Side-chain changes in a nanobody directed at a DUF1566 domain-containing protein

A tyrosine on a strand of the target, a DUF1566 domain-containing protein, lay among other aromatic residues at a site bordered by charged loops. The binder was a nanobody of 118 residues, with binding loops CDR1, CDR2 and CDR3.

Target sequence: MSNIGIPELSEGERYLGVFSDLSGNLHHTILLSGDNDFAKWSAQMAWAKSIGGDLPTRAELLMAYETLPEAFQKTGYWSNTTHRSESGWAWFQHFGYGTQYYGHKDDELRARAVRRLPIQ

Starting nanobody: QVKLEESGGGLVQAGGSLRLSCAASGRTRSIFIMGWFRQTPGKERELVAAINLNDGITHYADSVKGRFTISRDNAKSTVYLQMNSLKPEDTAVYYCAAVSPSAPDPYWGPGTQVTVSS

Predicted structure:
Amino acid sequence: MSNIGIPELSEGERYLGVFSDLSGNLHHTILLSGDNDFAKWSAQMAWAKSIGGDLPTRAELLMAYETLPEAFQKTGYWSNTTHRSESGWAWFQHFGYGTQYYGHKDDELRARAVRRLPIQ
Amino acid sequence: QVKLEESGGGLVQAGGSLRLSCAASGRTRSIFIMGWFRQTPGKERELVAAINLNDGITHYADSVKGRFTISRDNAKSTVYLQMNSLKPEDTAVYYCAAVSPSAPDPYWGPGTQVTVSS
């Protein structure tokens, strides 16, 4: 695990932590600068990609709520995670209530983006 | 903005029934949870029942399970509380609440009085 320490961050970036994928591969997740105003889920997905990142997973948003809540407004933030059985809904994290739940993709919520750095 | 308006409160004999309504107006599409709280003088508001407007999943306080039923009419942006087998301890002001993922705090109605006489 040669690069498990906190990576070098650019101005405005915040470190979220280490996460694994389903294959057991590890990565650092880094919160990018910028907080996009209320928009539909598909627009937030596209926005995050346009700045070189992705929307956070549910796990990454939960870590953000626990460790970096001040980096978010007290509203709902979209995750990249869709509802398991209903294609019209996606998960969000509310930074006021601290809950995760699903909303209709046509509802407008805020977003922040992350980038991921594999741990080799 | 969301505005909530309760109706259906009143005086009823113990063992009787009432049906409360809460109509939401304004930007109601963003509301995903609605519910009822009640408050007696000198006590904190307590949750009575809640319903998720997206999937219909309900939650009830133990003190009302089996007696009260929350339901919804999404076309009218309205939730109902059917209160059966009322007891004097159900006497309270009943408040409707609505939760939006885009707002930091719940919206509240002005409340409706329910009085159950013995």

All structures and outcomes were computed, with effects judged by comparing predicted interfaces, and none was measured. Each round made one change to the baseline, the best design up to that point. Numbering is sequential along each chain and follows no antibody scheme.

1. Pro101Ala altered a CDR3 proline that rested against target Phe92 and Leu109 and made backbone hydrogen bonds to Gly76 and His94. With this change in place, the target was predicted to be engaged better than by the starting design, and it was carried forward. Alanine kept all but the His94 bond, and binder Arg29 gained packing against target Asp107. Removing the ring may have let the loop settle more comfortably.

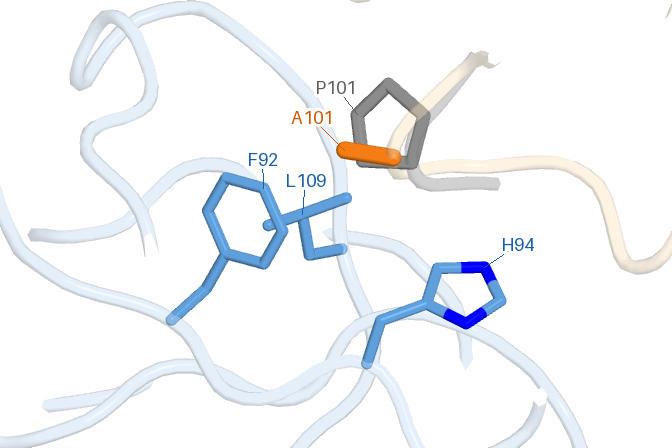
Pro101Ala is shown with the old side chain in gray, the new one in orange, and target Phe92, His94 and Leu109 in blue. The close-ups each come from a single predicted structure, whose polar contacts are dashed; the text counts only contacts that most of the models share.

2. Asn52Arg lengthened a CDR2 residue that only grazed target Tyr101 in the baseline. The change left modelled binding about where it was and was not kept. Arginine did lie against Tyr101, so simply reaching that ring appeared insufficient.

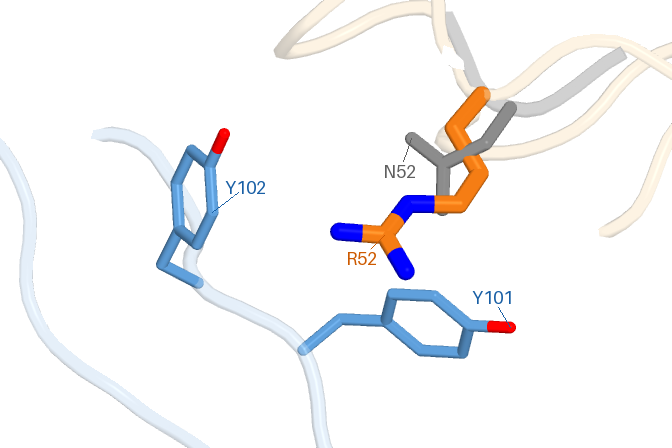
Asn52Arg is shown beside target Tyr101 and Tyr102.

3. Arg27His replaced a CDR1 arginine in marginal contact with target Glu108. The variant's computed binding was on par with that of the baseline, which stood. Histidine found no stable partner, suggesting that the original contact had contributed little.

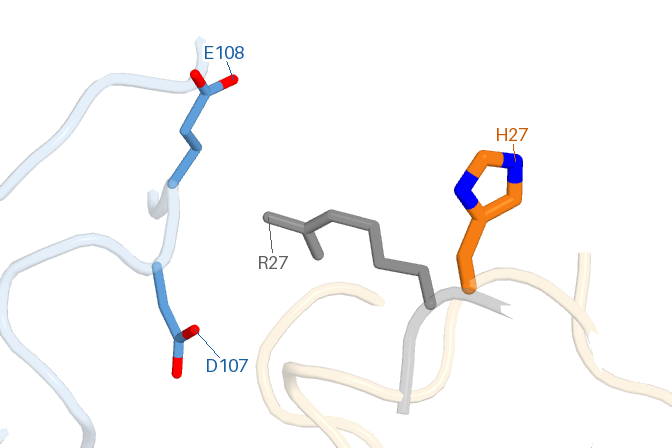
Arg27His is shown with target Asp107 and Glu108.

4. Arg29Ser shortened a CDR1 residue that leaned on target Asp107. In summary, the prediction was a neutral change, and arginine stayed. Serine scarcely reached Asp107, so a long, positive side chain seemed dispensable beside this acidic loop.

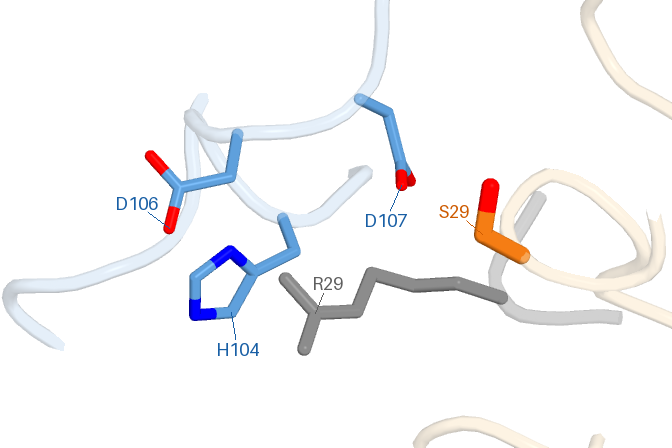
Arg29Ser is shown near target His104, Asp106 and Asp107.

5. Ala103Pro changed a CDR3 residue whose backbone was hydrogen-bonded to target His94. If this change was made, the nanobody was expected to bind far worse, and it was dropped. The variant could not be placed reliably on the target. Proline lacks an amide hydrogen and restricts the backbone, either of which could have disrupted this part of the loop.

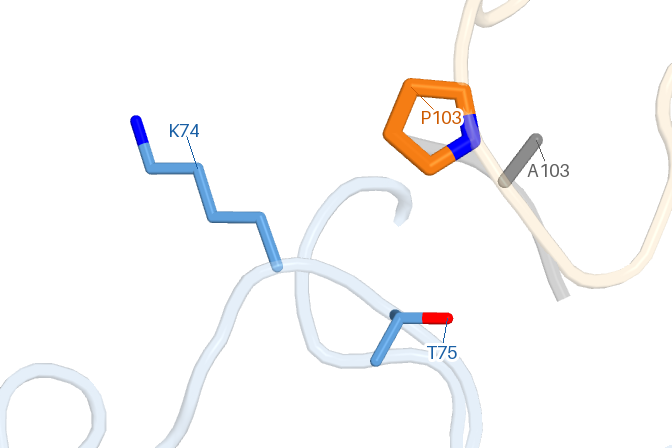
Ala103Pro, laid onto the earlier design's pose, is shown with target Lys74 and Thr75.

6. Asn52Trp put a large aromatic group where asparagine brushed target Tyr101. Against the baseline, it was predicted to yield a better binder, and it was adopted. Tryptophan packed against Tyr101, binder Phe32 reached target Thr99, and binder Asn54 and Ser100 gained backbone hydrogen bonds to target Tyr101 and His94, respectively. Since arginine had reached the same tyrosine without benefit, the broad, rigid ring probably mattered, perhaps by seating its neighbours.

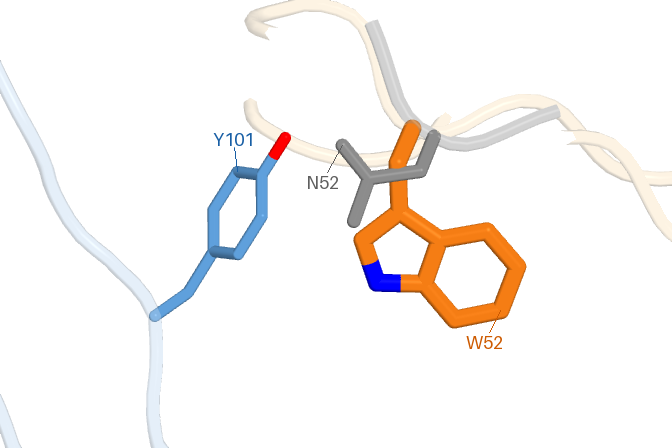
Asn52Trp is shown next to target Tyr101.

7. Phe32Leu removed a CDR1 ring that contacted target Phe92, Thr99 and Tyr101. With leucine in place, the modelled target was engaged far worse than by the baseline, so phenylalanine remained. Leucine touched only Phe92. Binder Asn54 and Asp55 lost contacts with target Tyr101, which a new hydrogen bond from binder Arg27 to the backbone of target Glu108 evidently did not offset.

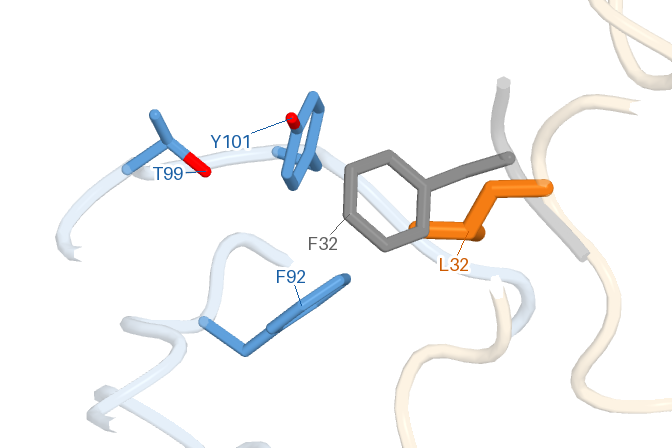
Phe32Leu is shown among target Phe92, Thr99 and Tyr101.

8. Phe32Glu replaced the same ring, set against target Phe92, Thr99 and Tyr101, with an acid. It shifted predicted binding very unfavorably and was discarded. Glutamate still reached Phe92 and Tyr101, but binder Asn54 and Asp55 again lost contacts with that tyrosine. Shielding a charge from water on this aromatic surface was probably an added cost.

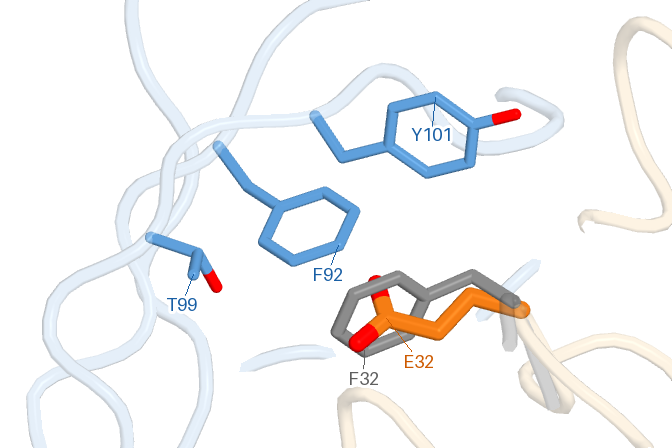
Phe32Glu is shown with target Phe92, Thr99 and Tyr101.

9. Pro106Asp altered a CDR3 proline that lay on target Tyr97. This variant's computed binding was far weaker than that of the baseline, and it was set aside. No dependable arrangement of the complex emerged. A proline ring suits the face of a tyrosine, and a small, charged side chain plausibly supplied neither that fit nor the same rigidity.

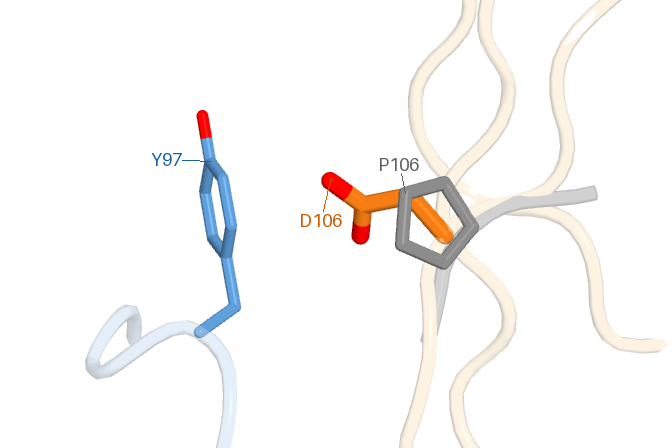
Pro106Asp is shown with target Tyr97.

10. Phe32Ile exchanged the ring touching target Phe92, Thr99 and Tyr101 for a branched aliphatic group. The prediction amounted to a setback, and the baseline was retained. Isoleucine contacted only Tyr101, and binder Asp55 and Ser100 lost hydrogen bonds, although binder Arg27 and Arg29 gained contacts with the target's acidic loop. Together, the replacements at this position suggested that the aromatic ring supported the neighbouring CDR2 contacts in a way hydrophobicity alone could not.

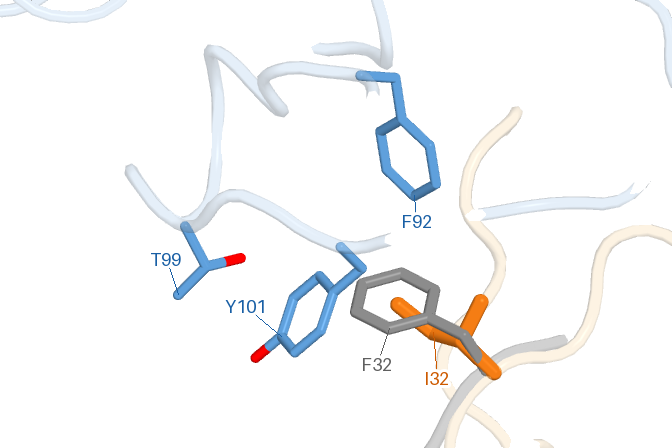
Phe32Ile is shown beside target Phe92, Thr99 and Tyr101.

11. Ala103Asn enlarged the residue whose backbone bonded to target His94. Once so changed, the nanobody was expected to bind worse, and alanine was kept. The hydrogen bond persisted, so the contacts did not explain the decline.

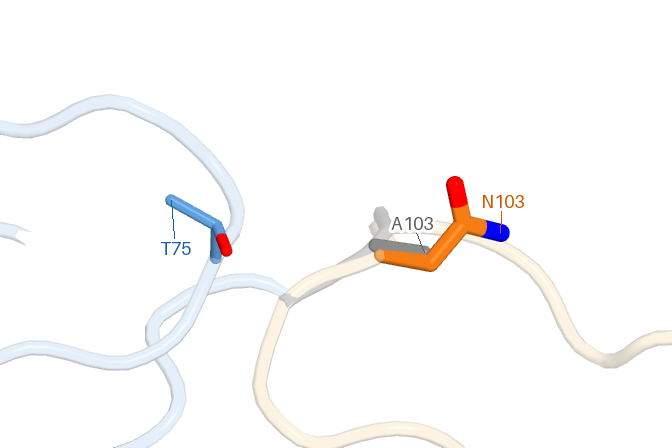
Ala103Asn is shown near target Thr75.

12. Asn54Ser trimmed a CDR2 residue that touched target Trp89, Tyr101 and Tyr102 and formed hydrogen bonds with both tyrosine residues. Relative to the baseline, the result was predicted to be a poorer binder and was not retained. Serine still touched the tyrosines but lost Trp89 and those bonds, and binder Asp55 lost part of its contact with target Tyr101. The side chain was probably too short to span this patch.

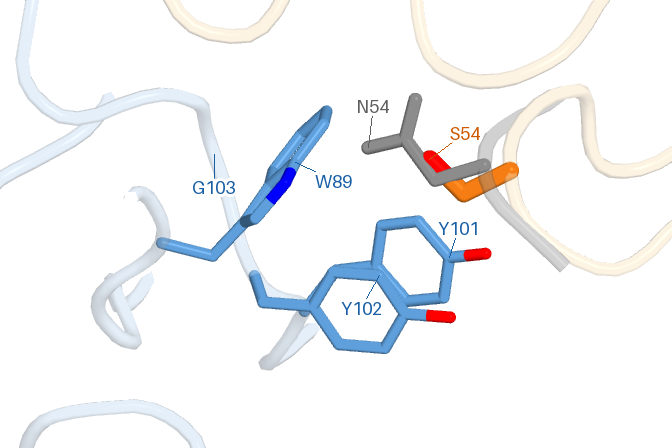
Asn54Ser is shown with target Trp89, Tyr101, Tyr102 and Gly103.

13. Pro104Trp added bulk at a CDR3 position resting on target Lys74. With tryptophan present, predicted engagement of the target was worse than the baseline's, and proline stayed. Tryptophan kept Lys74 and added a backbone hydrogen bond to target Tyr97, while binder Arg29 gained a salt bridge to target Asp107. However, binder Phe32 left target Thr99, and binder Asn54 and Asp55 lost backbone bonds to target Tyr101. These losses may have outweighed the gains.

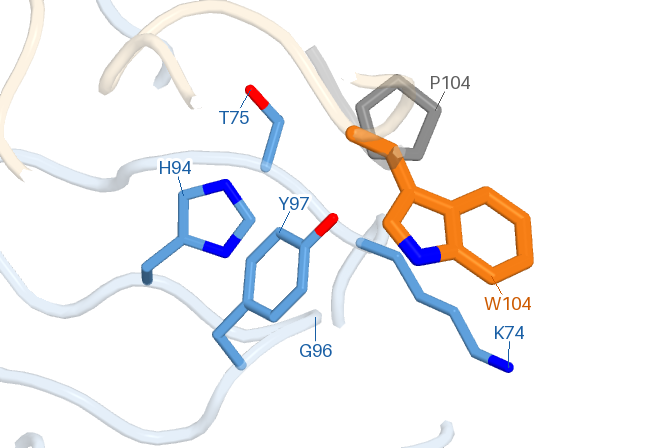
Pro104Trp is shown among target Lys74, Thr75, His94 and Tyr97.

14. Asn54Phe introduced a ring where asparagine met target Trp89, Tyr101 and Tyr102. Placed in the baseline, it shifted computed binding very favorably and was carried forward. Phenylalanine kept that packing and the backbone bond to Tyr101 while extending to target His83 and Glu86, and binder Arg29 gained contact with target Asp106. Wider coverage of this largely aromatic patch apparently more than repaid the lost hydrogen bond to Tyr102.

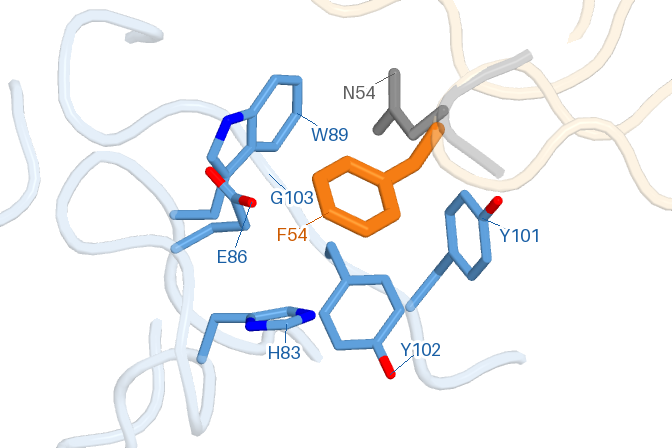
Asn54Phe is shown with target His83, Glu86, Trp89, Tyr101 and Tyr102.

15. Asp55Ser changed a CDR2 residue that held target Tyr101 through packing and through backbone and side-chain hydrogen bonds. The variant's modelled binding was far weaker than the baseline's, so aspartate remained. Serine only skimmed target Tyr101 and Tyr102, and binder Arg29, Trp52 and Phe54 each lost some packing. The carboxylate likely accepted a bond from the tyrosine hydroxyl that helped position the whole loop.

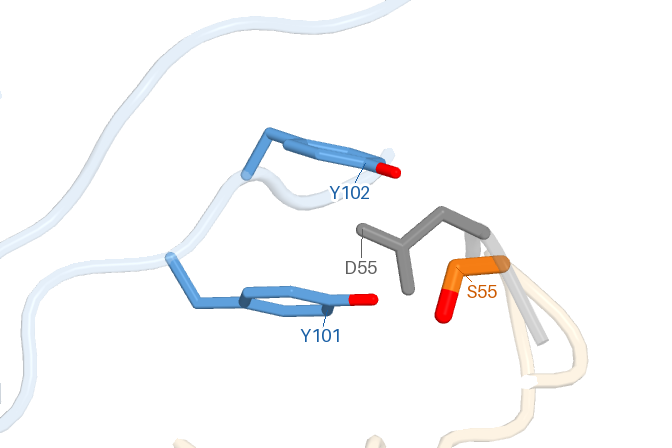
Asp55Ser is shown beside target Tyr101 and Tyr102.

16. Phe54Leu replaced the ring spanning target His83, Glu86, Trp89, Tyr101 and Tyr102. The computed result was a large setback, and the change was dropped. Leucine preserved the tryptophan and tyrosine contacts but missed His83 and Glu86, and binder Arg29 left target Asp106. This suggested that phenylalanine's benefit depended on its reach and flat shape.

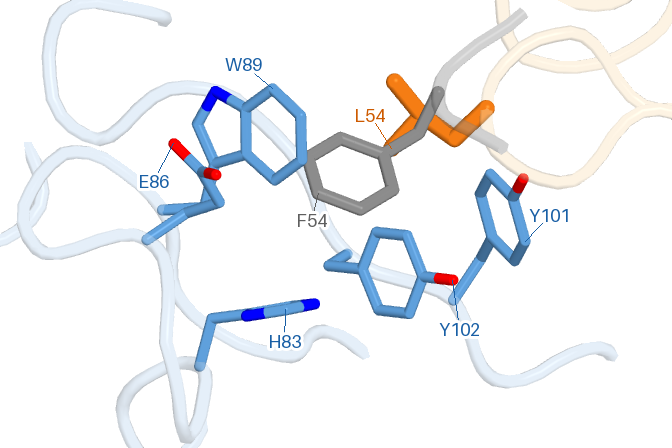
Phe54Leu is shown among target His83, Glu86, Trp89, Tyr101 and Tyr102.

17. Ser102Pro altered a CDR3 serine lying against target Phe38. If proline was substituted, the nanobody was expected to bind far worse, and serine was kept. Proline retained Phe38 and added contact with target Leu109 and a backbone bond to Thr75, but binder Arg29 and Trp52 lost target Asp106 and Thr99, respectively. The local contacts did not explain so large a decline, and backbone strain was one possibility.

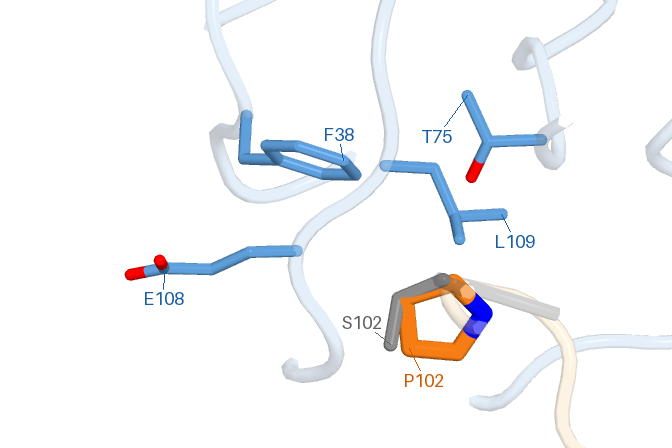
Ser102Pro is shown with target Phe38, Thr75, Glu108 and Leu109.

18. Pro106Ile put a branched hydrophobic residue in place of the proline on target Tyr97. Against the baseline, it was predicted to leave a poorer binder and was not adopted. Isoleucine still packed there, and both it and binder Pro104 gained backbone bonds to Tyr97, so no lost contact accounted for the result. As with aspartate, the missing proline ring may have mattered for loop shape.

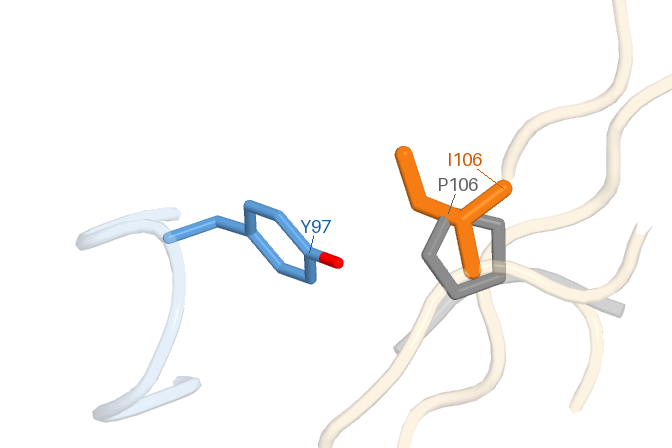
Pro106Ile is shown next to target Tyr97.

The best design overall carried Pro101Ala/Asn52Trp/Asn54Phe. It was predicted to bind far better than the starting nanobody, and its interface was modelled with confidence.

Final nanobody: QVKLEESGGGLVQAGGSLRLSCAASGRTRSIFIMGWFRQTPGKERELVAAIWLFDGITHYADSVKGRFTISRDNAKSTVYLQMNSLKPEDTAVYYCAAVSASAPDPYWGPGTQVTVSS

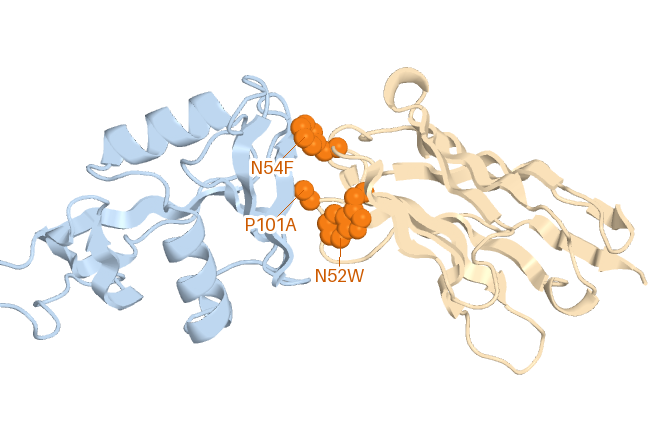
The whole final complex is shown with the target in pale blue, the binder in pale orange, and side chains that differ from the start as orange spheres.

Overall, the predictions favored a binder that gathered aromatic side chains around target Tyr101. On the binder, this meant phenylalanine at 32, tryptophan at 52 and phenylalanine at 54, the last also covering target Trp89, His83 and Glu86, with aspartate at 55 supplying hydrogen bonds. Aliphatic or acidic replacements at 32, smaller residues at 54 and serine at 55 were disfavored, and many poorer variants shared a loss of CDR2 contacts with that tyrosine.

In CDR3, the predictions favored small residues at binder positions 101 to 103 (alanine, serine and alanine), with backbone bonds to target Gly76 and His94. They also favored keeping binder Pro104 against target Lys74 and binder Pro106 against target Tyr97, while avoiding new prolines at 102 and 103. Binder Arg27 and Arg29, beside the target's acidic loop, each tolerated the one replacement tried and appeared to carry little of the interface.